Side chains at the interface of a minibinder and a Rhizobium effector protein

The binder covers a largely helical surface where aromatic and aliphatic side chains lie among charged and polar ones. This surface belongs to the target, a SMODS and SLOG-associating 2TM effector domain-containing protein from Rhizobium.

Target sequence, possibly one domain of the protein: MSEKWKKAEAFDITPEMPEEEIRKAAVDYAKCHSHWYEVQSRRMGELWNYITFSTIVLSAISSVVSAYNHDPEWRFIPAGLSALATFCAAYLTQFRVRDLWQIRESGRIDAEKLVAKAQLIGTAQNGAPFAEAIALRQELHDLELAQTEQFFVVPKKAKT

Starting sequence of the 64-residue minibinder: PSFEEALEEIFEDYAAENPDVSEARQLYSFIKLEHFSAGDDDDPGYPLNHSLMLDKFREYLAEL

Modelled complex:
Amino acid sequence: MSEKWKKAEAFDITPEMPEEEIRKAAVDYAKCHSHWYEVQSRRMGELWNYITFSTIVLSAISSVVSAYNHDPEWRFIPAGLSALATFCAAYLTQFRVRDLWQIRESGRIDAEKLVAKAQLIGTAQNGAPFAEAIALRQELHDLELAQTEQFFVVPKKAKT
Amino acid sequence: PSFEEALEEIFEDYAAENPDVSEARQLYSFIKLEHFSAGDDDDPGYPLNHSLMLDKFREYLAEL
């Protein structure tokens, strides 16, 4: 079993732990979630940018080669570039990369709210840091469930 | 079996029965990319439950 599997489940606190240690554990756990969603959101945005840029560049190169093509040996090159640009554009449309980005960005925003909530553990008048941390763990688990369910809906919508 | 091995087995079972795997392959590739995106050994942060992910992938493929 990889350490990554263990870390996704390794939010171990005890009622005997000092309040400061409970708060730190909860904050660190929530930040791991927030960071992961941030990375996924950024990767989807970068994927969209790279494919969009490639489409533009391939189309521009295809146009220039077509304008200057005097050699029969070269005539297949602009056709191939245009076909590749078309595949790039269809990929974005069919698979809804933007929708996947929105799901992970929403997850990042929600996880950041939970980081802020974790930073306040134990600061209330009747502080119950252990119970507050367990509730926070549940909120992060609920976020995980919602994110997983939304992820598997998005590819079906791309067929419409 | 590891998460990646289980994920691959689910995809290969689907591919054996379906000639058009383009949508299933893209989703499979995104799951793999996200699995490796948590960073290296010292990154604490892959939050999603792998068993739930595998179950949802099976359910999705069954509905295609």
């Amino acid at each position: 079993m990889s350490e990554k599997w263990k870390k996704a489940e390794a939010f171990d606190i005890t009622p005997e732990m000092p309040e400061e240690e409970i708060r730190k554990a909860a904050v660190d756990y929530a930040k791991c979630h927030s960071h992961w969603y941030e990375v996924q959101s950024r990767r989807m945005g970068e994927l969209w940018n790279y494919i969009t840029f490639s489409t533009i560049v391939l189309s521009a190169i295809s146009s220039v080669v077509s304008a200057y093509n005097h050699d029969p040996e070269w005539r297949f090159i602009p056709a191939g570039l245009s076909a590749l640009a078309t595949f790039c554009a269809a990929y974005l449309t069919q698979f809804r990369v933007r929708d996947l980005w929105q799901i992970r960005e929403s997850g990042r925003i929600d996880a950041e709210k939970l980081v802020a909530k974790a930073q306040l553990i134990g600061t209330a008048q009747n502080g119950a840091p252990f119970a507050e941390a367990i509730a926070l763990r549940q909120e992060l688990h609920d976020l995980e469930l919602a994110q997983t369910e939304q992820f598997f809906v998005v590819p079906k919508k791309a067929k419409t | 079996p590891s998460f990646e091995e289980a994920l691959e087995e689910i995809f290969e079972d689907y591919a054996a029965e379906n000639p058009d795997v383009s949508e299933a392959r893209q989703l499979y590739s995104f799951i793999k990319l996200e699995h490796f995106s948590a960073g290296d050994d010292d990154d604490p942060g892959y939050p999603l439950n792998h068993s739930l992910m595998l179950d949802k992938f099976r359910e999705y493929l069954a509905e295609l």

The binder's second helix lies against target residues including Gln40, Phe95 and Arg104, while its third runs along the target's Glu144, Thr148 and Phe152. Every structure and binding outcome here is computed, with nothing measured. Each mutant carries replacements in the binder and is compared with the working design, the best so far.

Binder Ser37 hydrogen-bonds to target Gln40, while binder Glu63 has no steady partner. If we make Ser37Lys + Glu63Asn, do we lose affinity? Yes, predicted affinity falls. The mutant cannot be placed reliably on the target, and the two effects cannot be separated.

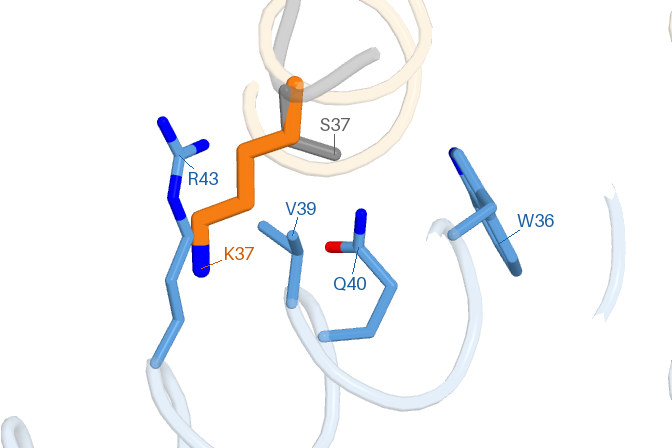
Ser37Lys laid onto the earlier pose, with the old side chain gray, the new one orange, and target Trp36, Val39, Gln40 and Arg43 blue. Dashes in these pictures mark polar contacts in a single prediction; the text counts only contacts that most of the models share.

Asp42, in a binder loop, makes no lasting target contact. True or false: Asp42Gln changes binding very little? False; modelled binding deteriorates. The mutant's position is uncertain, and the contacts offer no explanation.

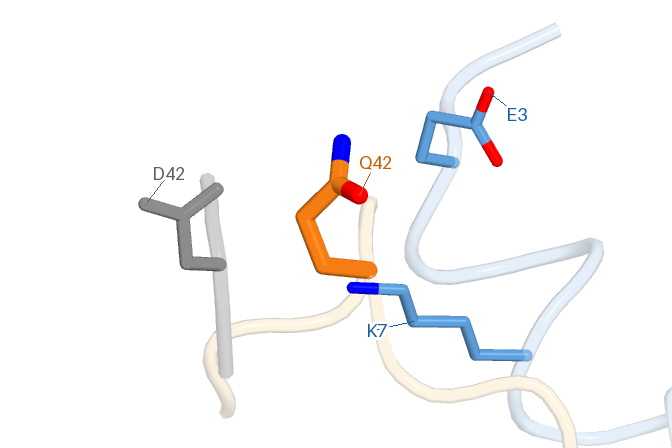
Asp42Gln laid onto the earlier pose, near target Glu3 and Lys7.

Asn49, in the binder's third helix, makes a backbone hydrogen bond with target Glu144. Were the binder to carry Asn49Arg, how would it fare? It is predicted to do better, and becomes the working design. Arginine packs against target Trp36 and forms a salt bridge with Glu144, whose opposite charge probably explains the gain. The pose also shifts, taking binder Leu48 from target Trp36 to His141.

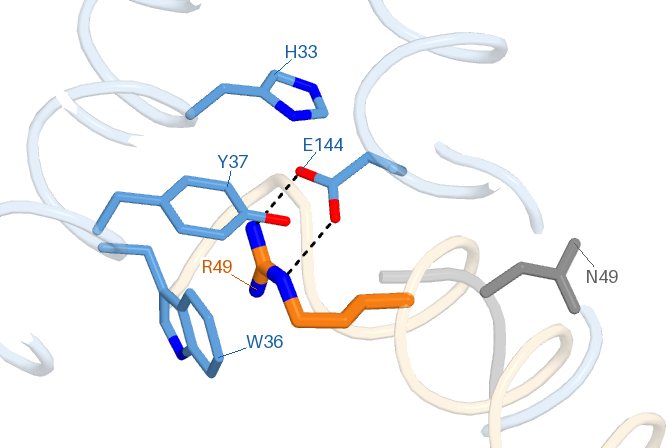
Asn49Arg among target His33, Trp36, Tyr37 and Glu144.

Glu34, in the binder's second helix, touches target Trp36 and pairs with Arg104. Does Glu34Leu cost us affinity? Yes, computed affinity drops. Leucine finds target Met44 and Phe95, but these nonpolar contacts apparently cannot replace the salt bridge.

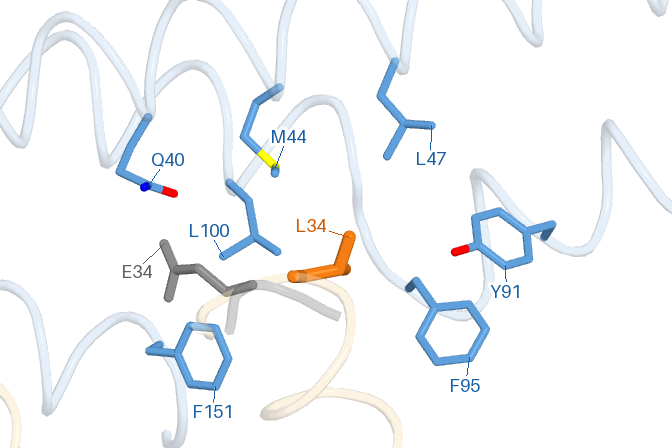
Glu34Leu with target Gln40, Met44, Phe95 and Leu100.

Glu34Asp shortens that same partner of target Arg104. Is it true that binding hardly changes? True, as predicted, so the working design keeps glutamate. Aspartate retains the salt bridge and touches target Phe151, suggesting that charge matters more here than length.

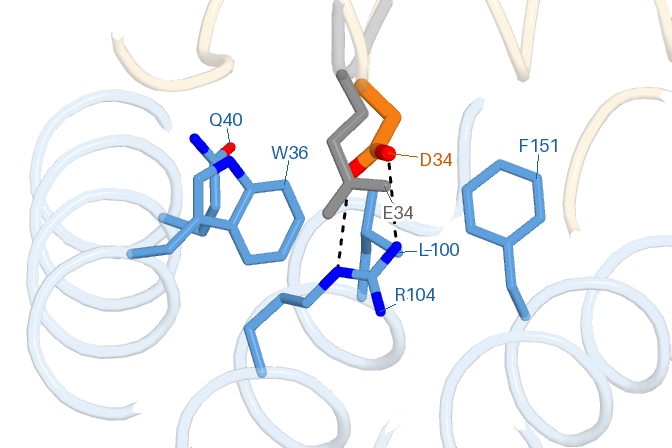
Glu34Asp with target Trp36, Arg104 and Phe151.

Binder Leu33 grazes target Tyr91, and binder Leu48 rests on target His141 and Glu144. How would Leu33Lys + Leu48Ala fare? Worse than the working design, by prediction. Lysine reaches target Phe95, alanine holds no steady contact, and the pose shifts. Lost packing at position 48 may contribute, though neither replacement is tested alone.

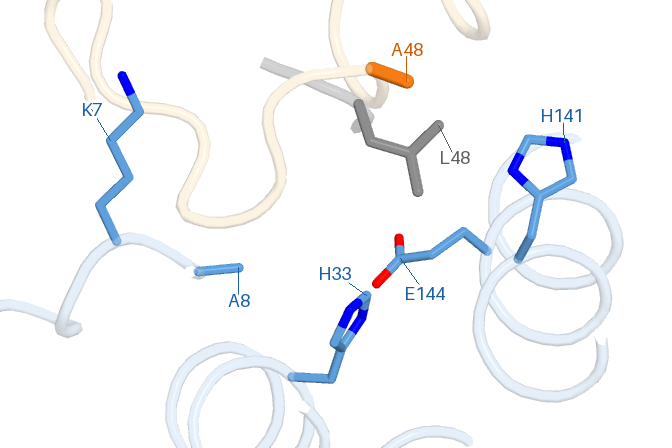
Leu48Ala with target His33, His141 and Glu144.

Gln26, in the binder's second helix, now only brushes target Gln94. If we make Gln26Asn, do we lose affinity? No, predicted affinity is kept. The shorter amide hydrogen-bonds to Gln94 without evident benefit, perhaps because water competes for such bonds. Glutamine stays.

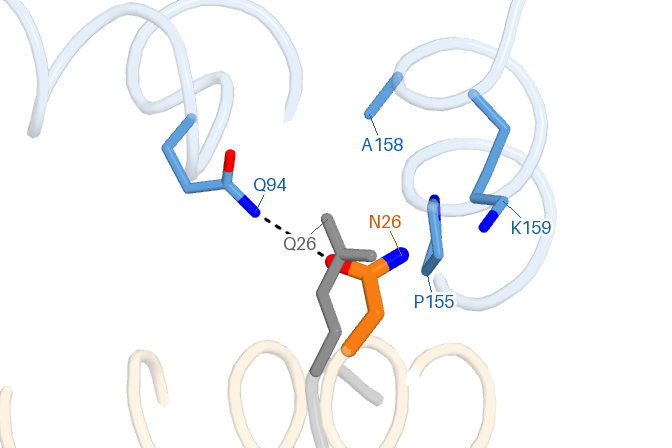
Gln26Asn near target Gln94 and Pro155.

The binder's loop residue Pro44 sits against target Cys32. True or false: Pro44Lys makes little difference to binding? False; modelled binding improves, and lysine is carried forward. It has no steady target contact itself, but binder Glu34 gains packing and a backbone hydrogen bond with target Gln40. Removing a rigid proline may let the neighboring helix settle differently.

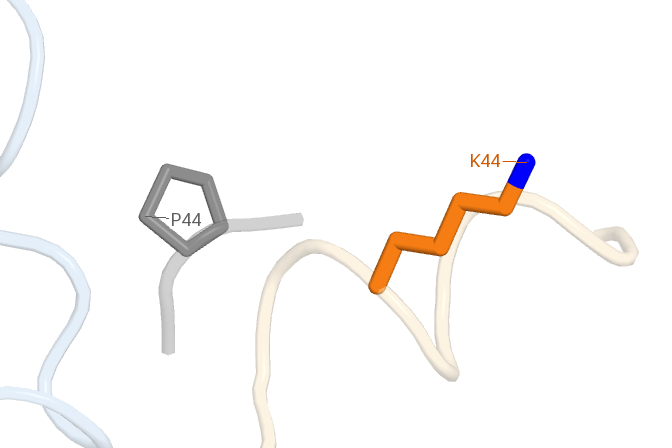
Pro44Lys, with the old binder laid onto the new pose and no target residue close enough to draw.

Pro47, early in the binder's third helix, contacts target Ala8. Were the binder to carry Pro47Phe, how would it compare? It is expected to do worse. Phenylalanine only skims target Glu9, and the binder's second helix loses contacts with target Met44, Phe95 and Phe151. The larger ring may disturb how the binder sits.

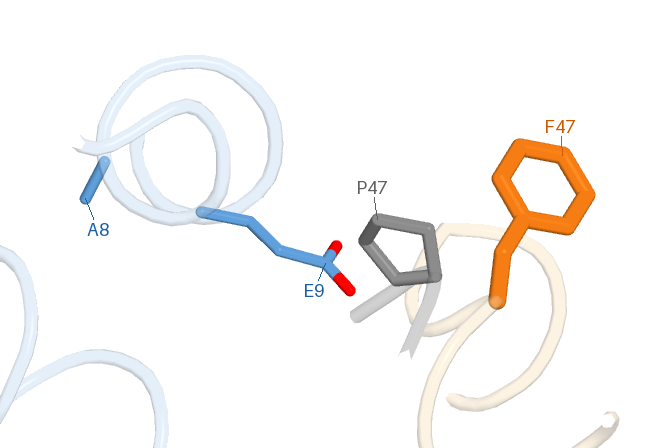
Pro47Phe beside target Ala8 and Glu9.

Lys56, in the binder's third helix, lies across target Thr148 and Phe152. Do we give up affinity with Lys56Thr? Yes, computed affinity falls. Threonine touches both residues still, but second-helix contacts rearrange. Lysine's length and positive charge may better suit a site beside target Glu149.

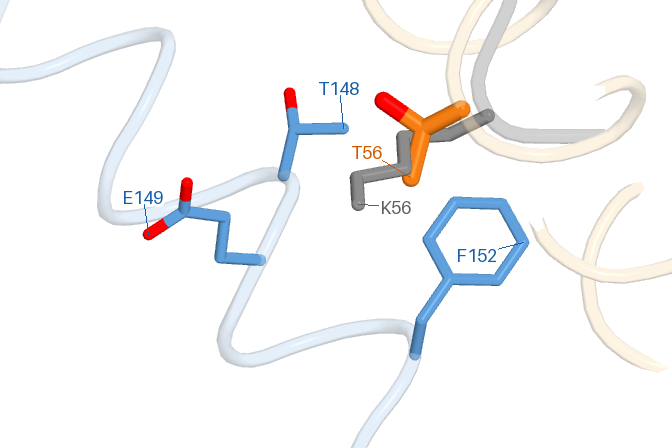
Lys56Thr with target Thr148, Glu149 and Phe152.

Binder Leu27 nestles against target Phe151 and Phe152. True or false: Leu27Pro leaves binding much as it is? False; predicted binding deteriorates sharply, and no dependable pose emerges. Proline lacks the backbone hydrogen that a helix uses for bonding, so it probably distorts the second helix.

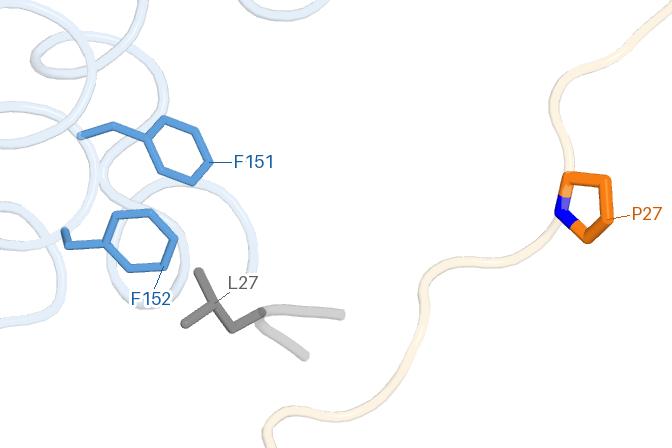
Leu27Pro laid onto the earlier pose, beside target Phe151 and Phe152.

Met53, in the binder's third helix, contacts target Thr148, Phe151 and Phe152. How would the binder fare with Met53Leu? Far worse, in the prediction, with no reliable placement. Both side chains are hydrophobic, but branched leucine may not fit where flexible methionine does.

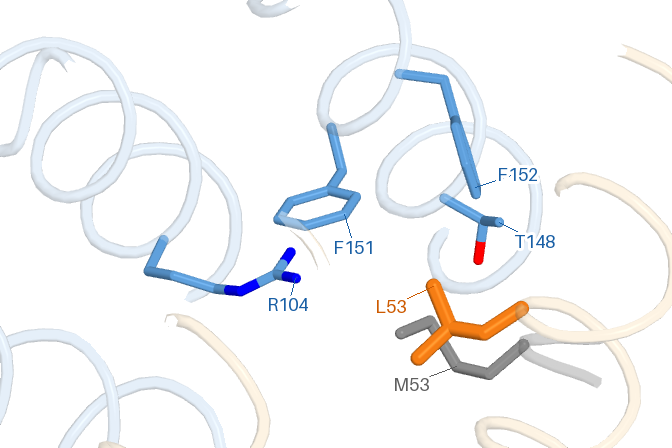
Met53Leu with target Arg104, Thr148, Phe151 and Phe152.

Binder Glu34 now engages target Gln40, Phe151 and Arg104, while binder Asp42 still lacks a steady partner. If we make Glu34Leu + Asp42Trp, do we lose affinity? Yes, predicted affinity falls steeply, and the pose is uncertain. Losing the salt bridge is a plausible cause, since Glu34Leu alone is unfavorable, but tryptophan may add to the harm.

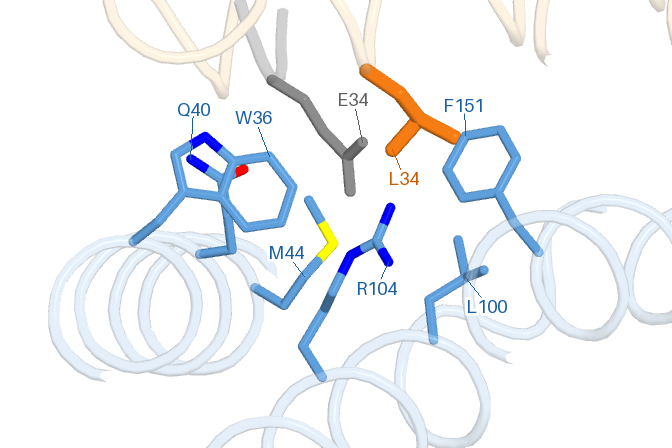
Glu34Leu with target Trp36, Gln40, Arg104 and Phe151.

Binder Arg49 leans on target Trp36 and pairs with Glu144. Is it true that Arg49Tyr changes binding very little? False; modelled binding is far weaker, with no trustworthy pose. Tyrosine offers bulk but cannot form the salt bridge, which again points to charge.

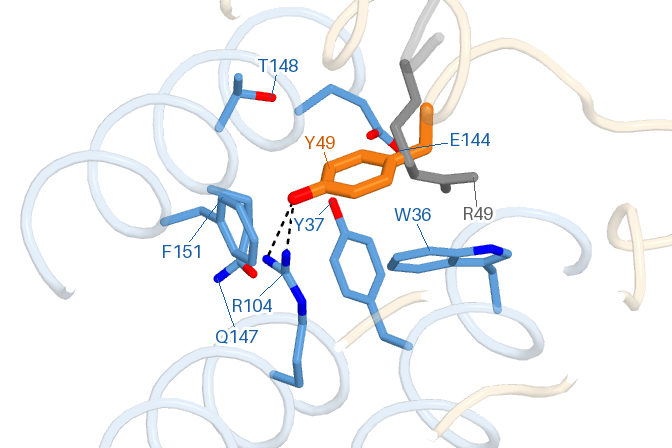
Arg49Tyr with target Trp36, Tyr37 and Glu144.

Ser37, in the binder's second helix, now makes only glancing contact with target Val39, Gln40 and Arg43. Were the binder to carry Ser37Leu, how would it fare? Better, by prediction, so leucine joins the working design. It packs against target Arg43 and Met44 and makes a backbone hydrogen bond with Arg43. Covering methionine and arginine's hydrocarbon stem seems to outweigh some packing lost at binder Leu27 and Phe30.

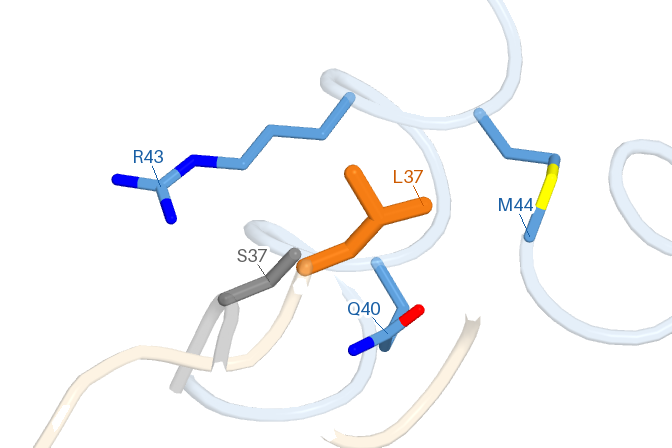
Ser37Leu with target Gln40, Arg43 and Met44.

Binder Leu48 meets target His141 and Glu144, and binder Lys56 meets target Thr148 and Phe152. Does Leu48Tyr + Lys56Asp cost affinity? Yes, computed affinity drops greatly. Both positions keep their partners, so contacts alone do not explain it. Target Glu149 may repel the aspartate, although tyrosine could also be responsible.

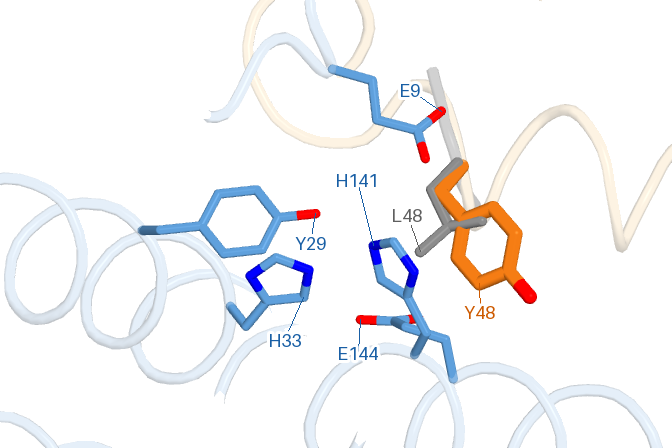
Leu48Tyr with target Tyr29, His33, His141 and Glu144.

Binder Leu33 lightly touches target Leu47 and Tyr91, while binder Arg49 engages target Trp36, Tyr37 and Glu144. True or false: Leu33Arg + Arg49Asp has little effect on binding? False; predicted binding deteriorates severely. In a shifted pose, the new arginine reaches target Phe95 and aspartate merely grazes target Lys7. Replacing Glu144's positive partner with an acid probably contributes, though that change is not isolated.

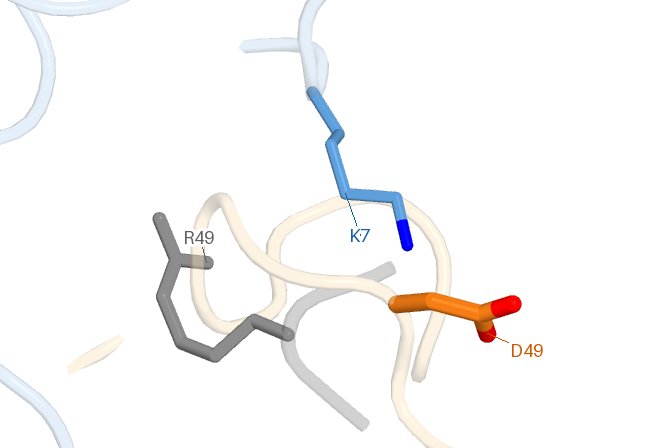
Arg49Asp near target Lys7, with the old binder laid onto the new pose.

Binder Phe30 packs against target Phe95, Leu100 and Phe151, a helical turn from binder Leu33 and its slight contact with target Leu47 and Tyr91. How would Phe30Met + Leu33His fare? It is predicted to do better, and both are kept. Methionine contacts target Arg96, Phe151 and Val154, while histidine packs with target Tyr91 and Phe95 and hydrogen-bonds to Tyr91. A polar ring plausibly suits these aromatics, but the credit belongs to the pair.

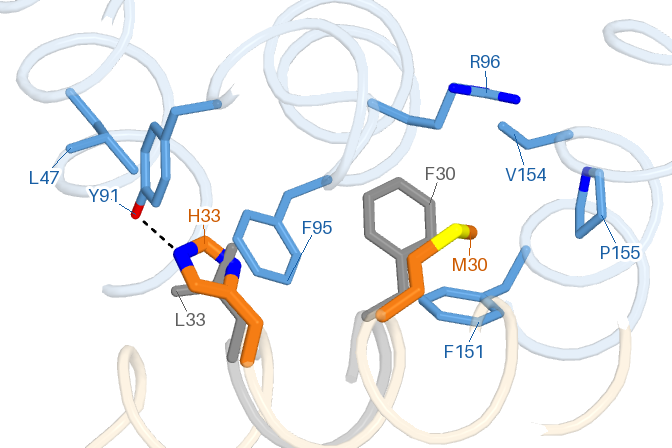
Phe30Met + Leu33His with target Tyr91, Phe95, Arg96, Phe151 and Val154.

Binder Leu27 touches target Phe152, and binder Tyr46 rests on target Cys32 and Trp36. If we make Leu27Val + Tyr46Ala, do we lose affinity? No, we gain predicted affinity, and both replacements stay. Valine contacts target Phe152 and Pro155. Alanine has no steady partner, but binder Asp43 and Lys44 now reach target Cys32, and Lys44 also meets target Tyr29. Removing the ring may make room for the loop, though valine could equally explain the gain.

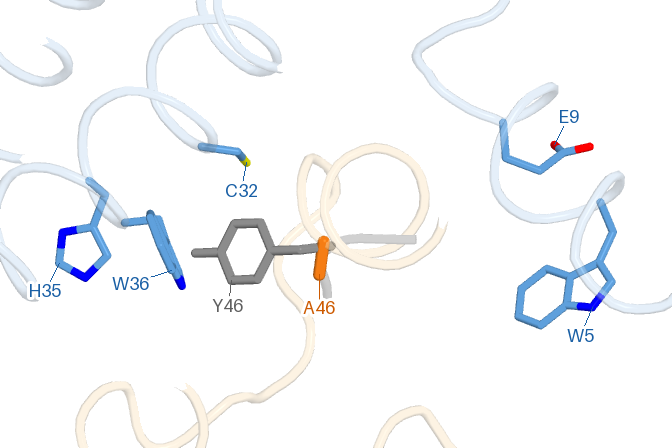
Tyr46Ala with target Cys32, His35 and Trp36.

The best design overall carries Leu27Val + Phe30Met + Leu33His + Ser37Leu + Pro44Lys + Tyr46Ala + Asn49Arg. It is predicted to bind far better than the start, with a confidently modelled interface.

Its sequence: PSFEEALEEIFEDYAAENPDVSEARQVYSMIKHEHFLAGDDDDKGAPLRHSLMLDKFREYLAEL

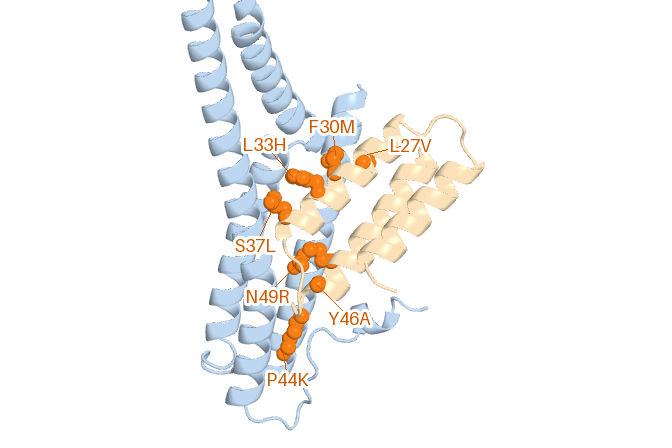
The final complex, with the target pale blue, the binder pale orange and side chains that differ from the start as orange spheres.

Against this target, the predictions favor hydrophobic cover for the patch around Phe151, Phe152 and Pro155, supplied by binder Val27, Met30, Ile31, Met53, Phe57 and Tyr60. They also favor complementary charges: an acid at binder position 34 for target Arg104, arginine at 49 for target Glu144, and lysine at 56, which in the best design forms a salt bridge with target Glu149.

Leucine suits binder position 37, against target Arg43 and Met44, and lysine is preferred to proline at binder position 44. Histidine at 33, facing target Tyr91, and a small residue at 46 are supported only as members of pairs, as are the replacements at 27 and 30. The predictions argue against proline at binder position 27, phenylalanine at 47, leucine at 53, and removing the charges at 34, 42, 49 or 56.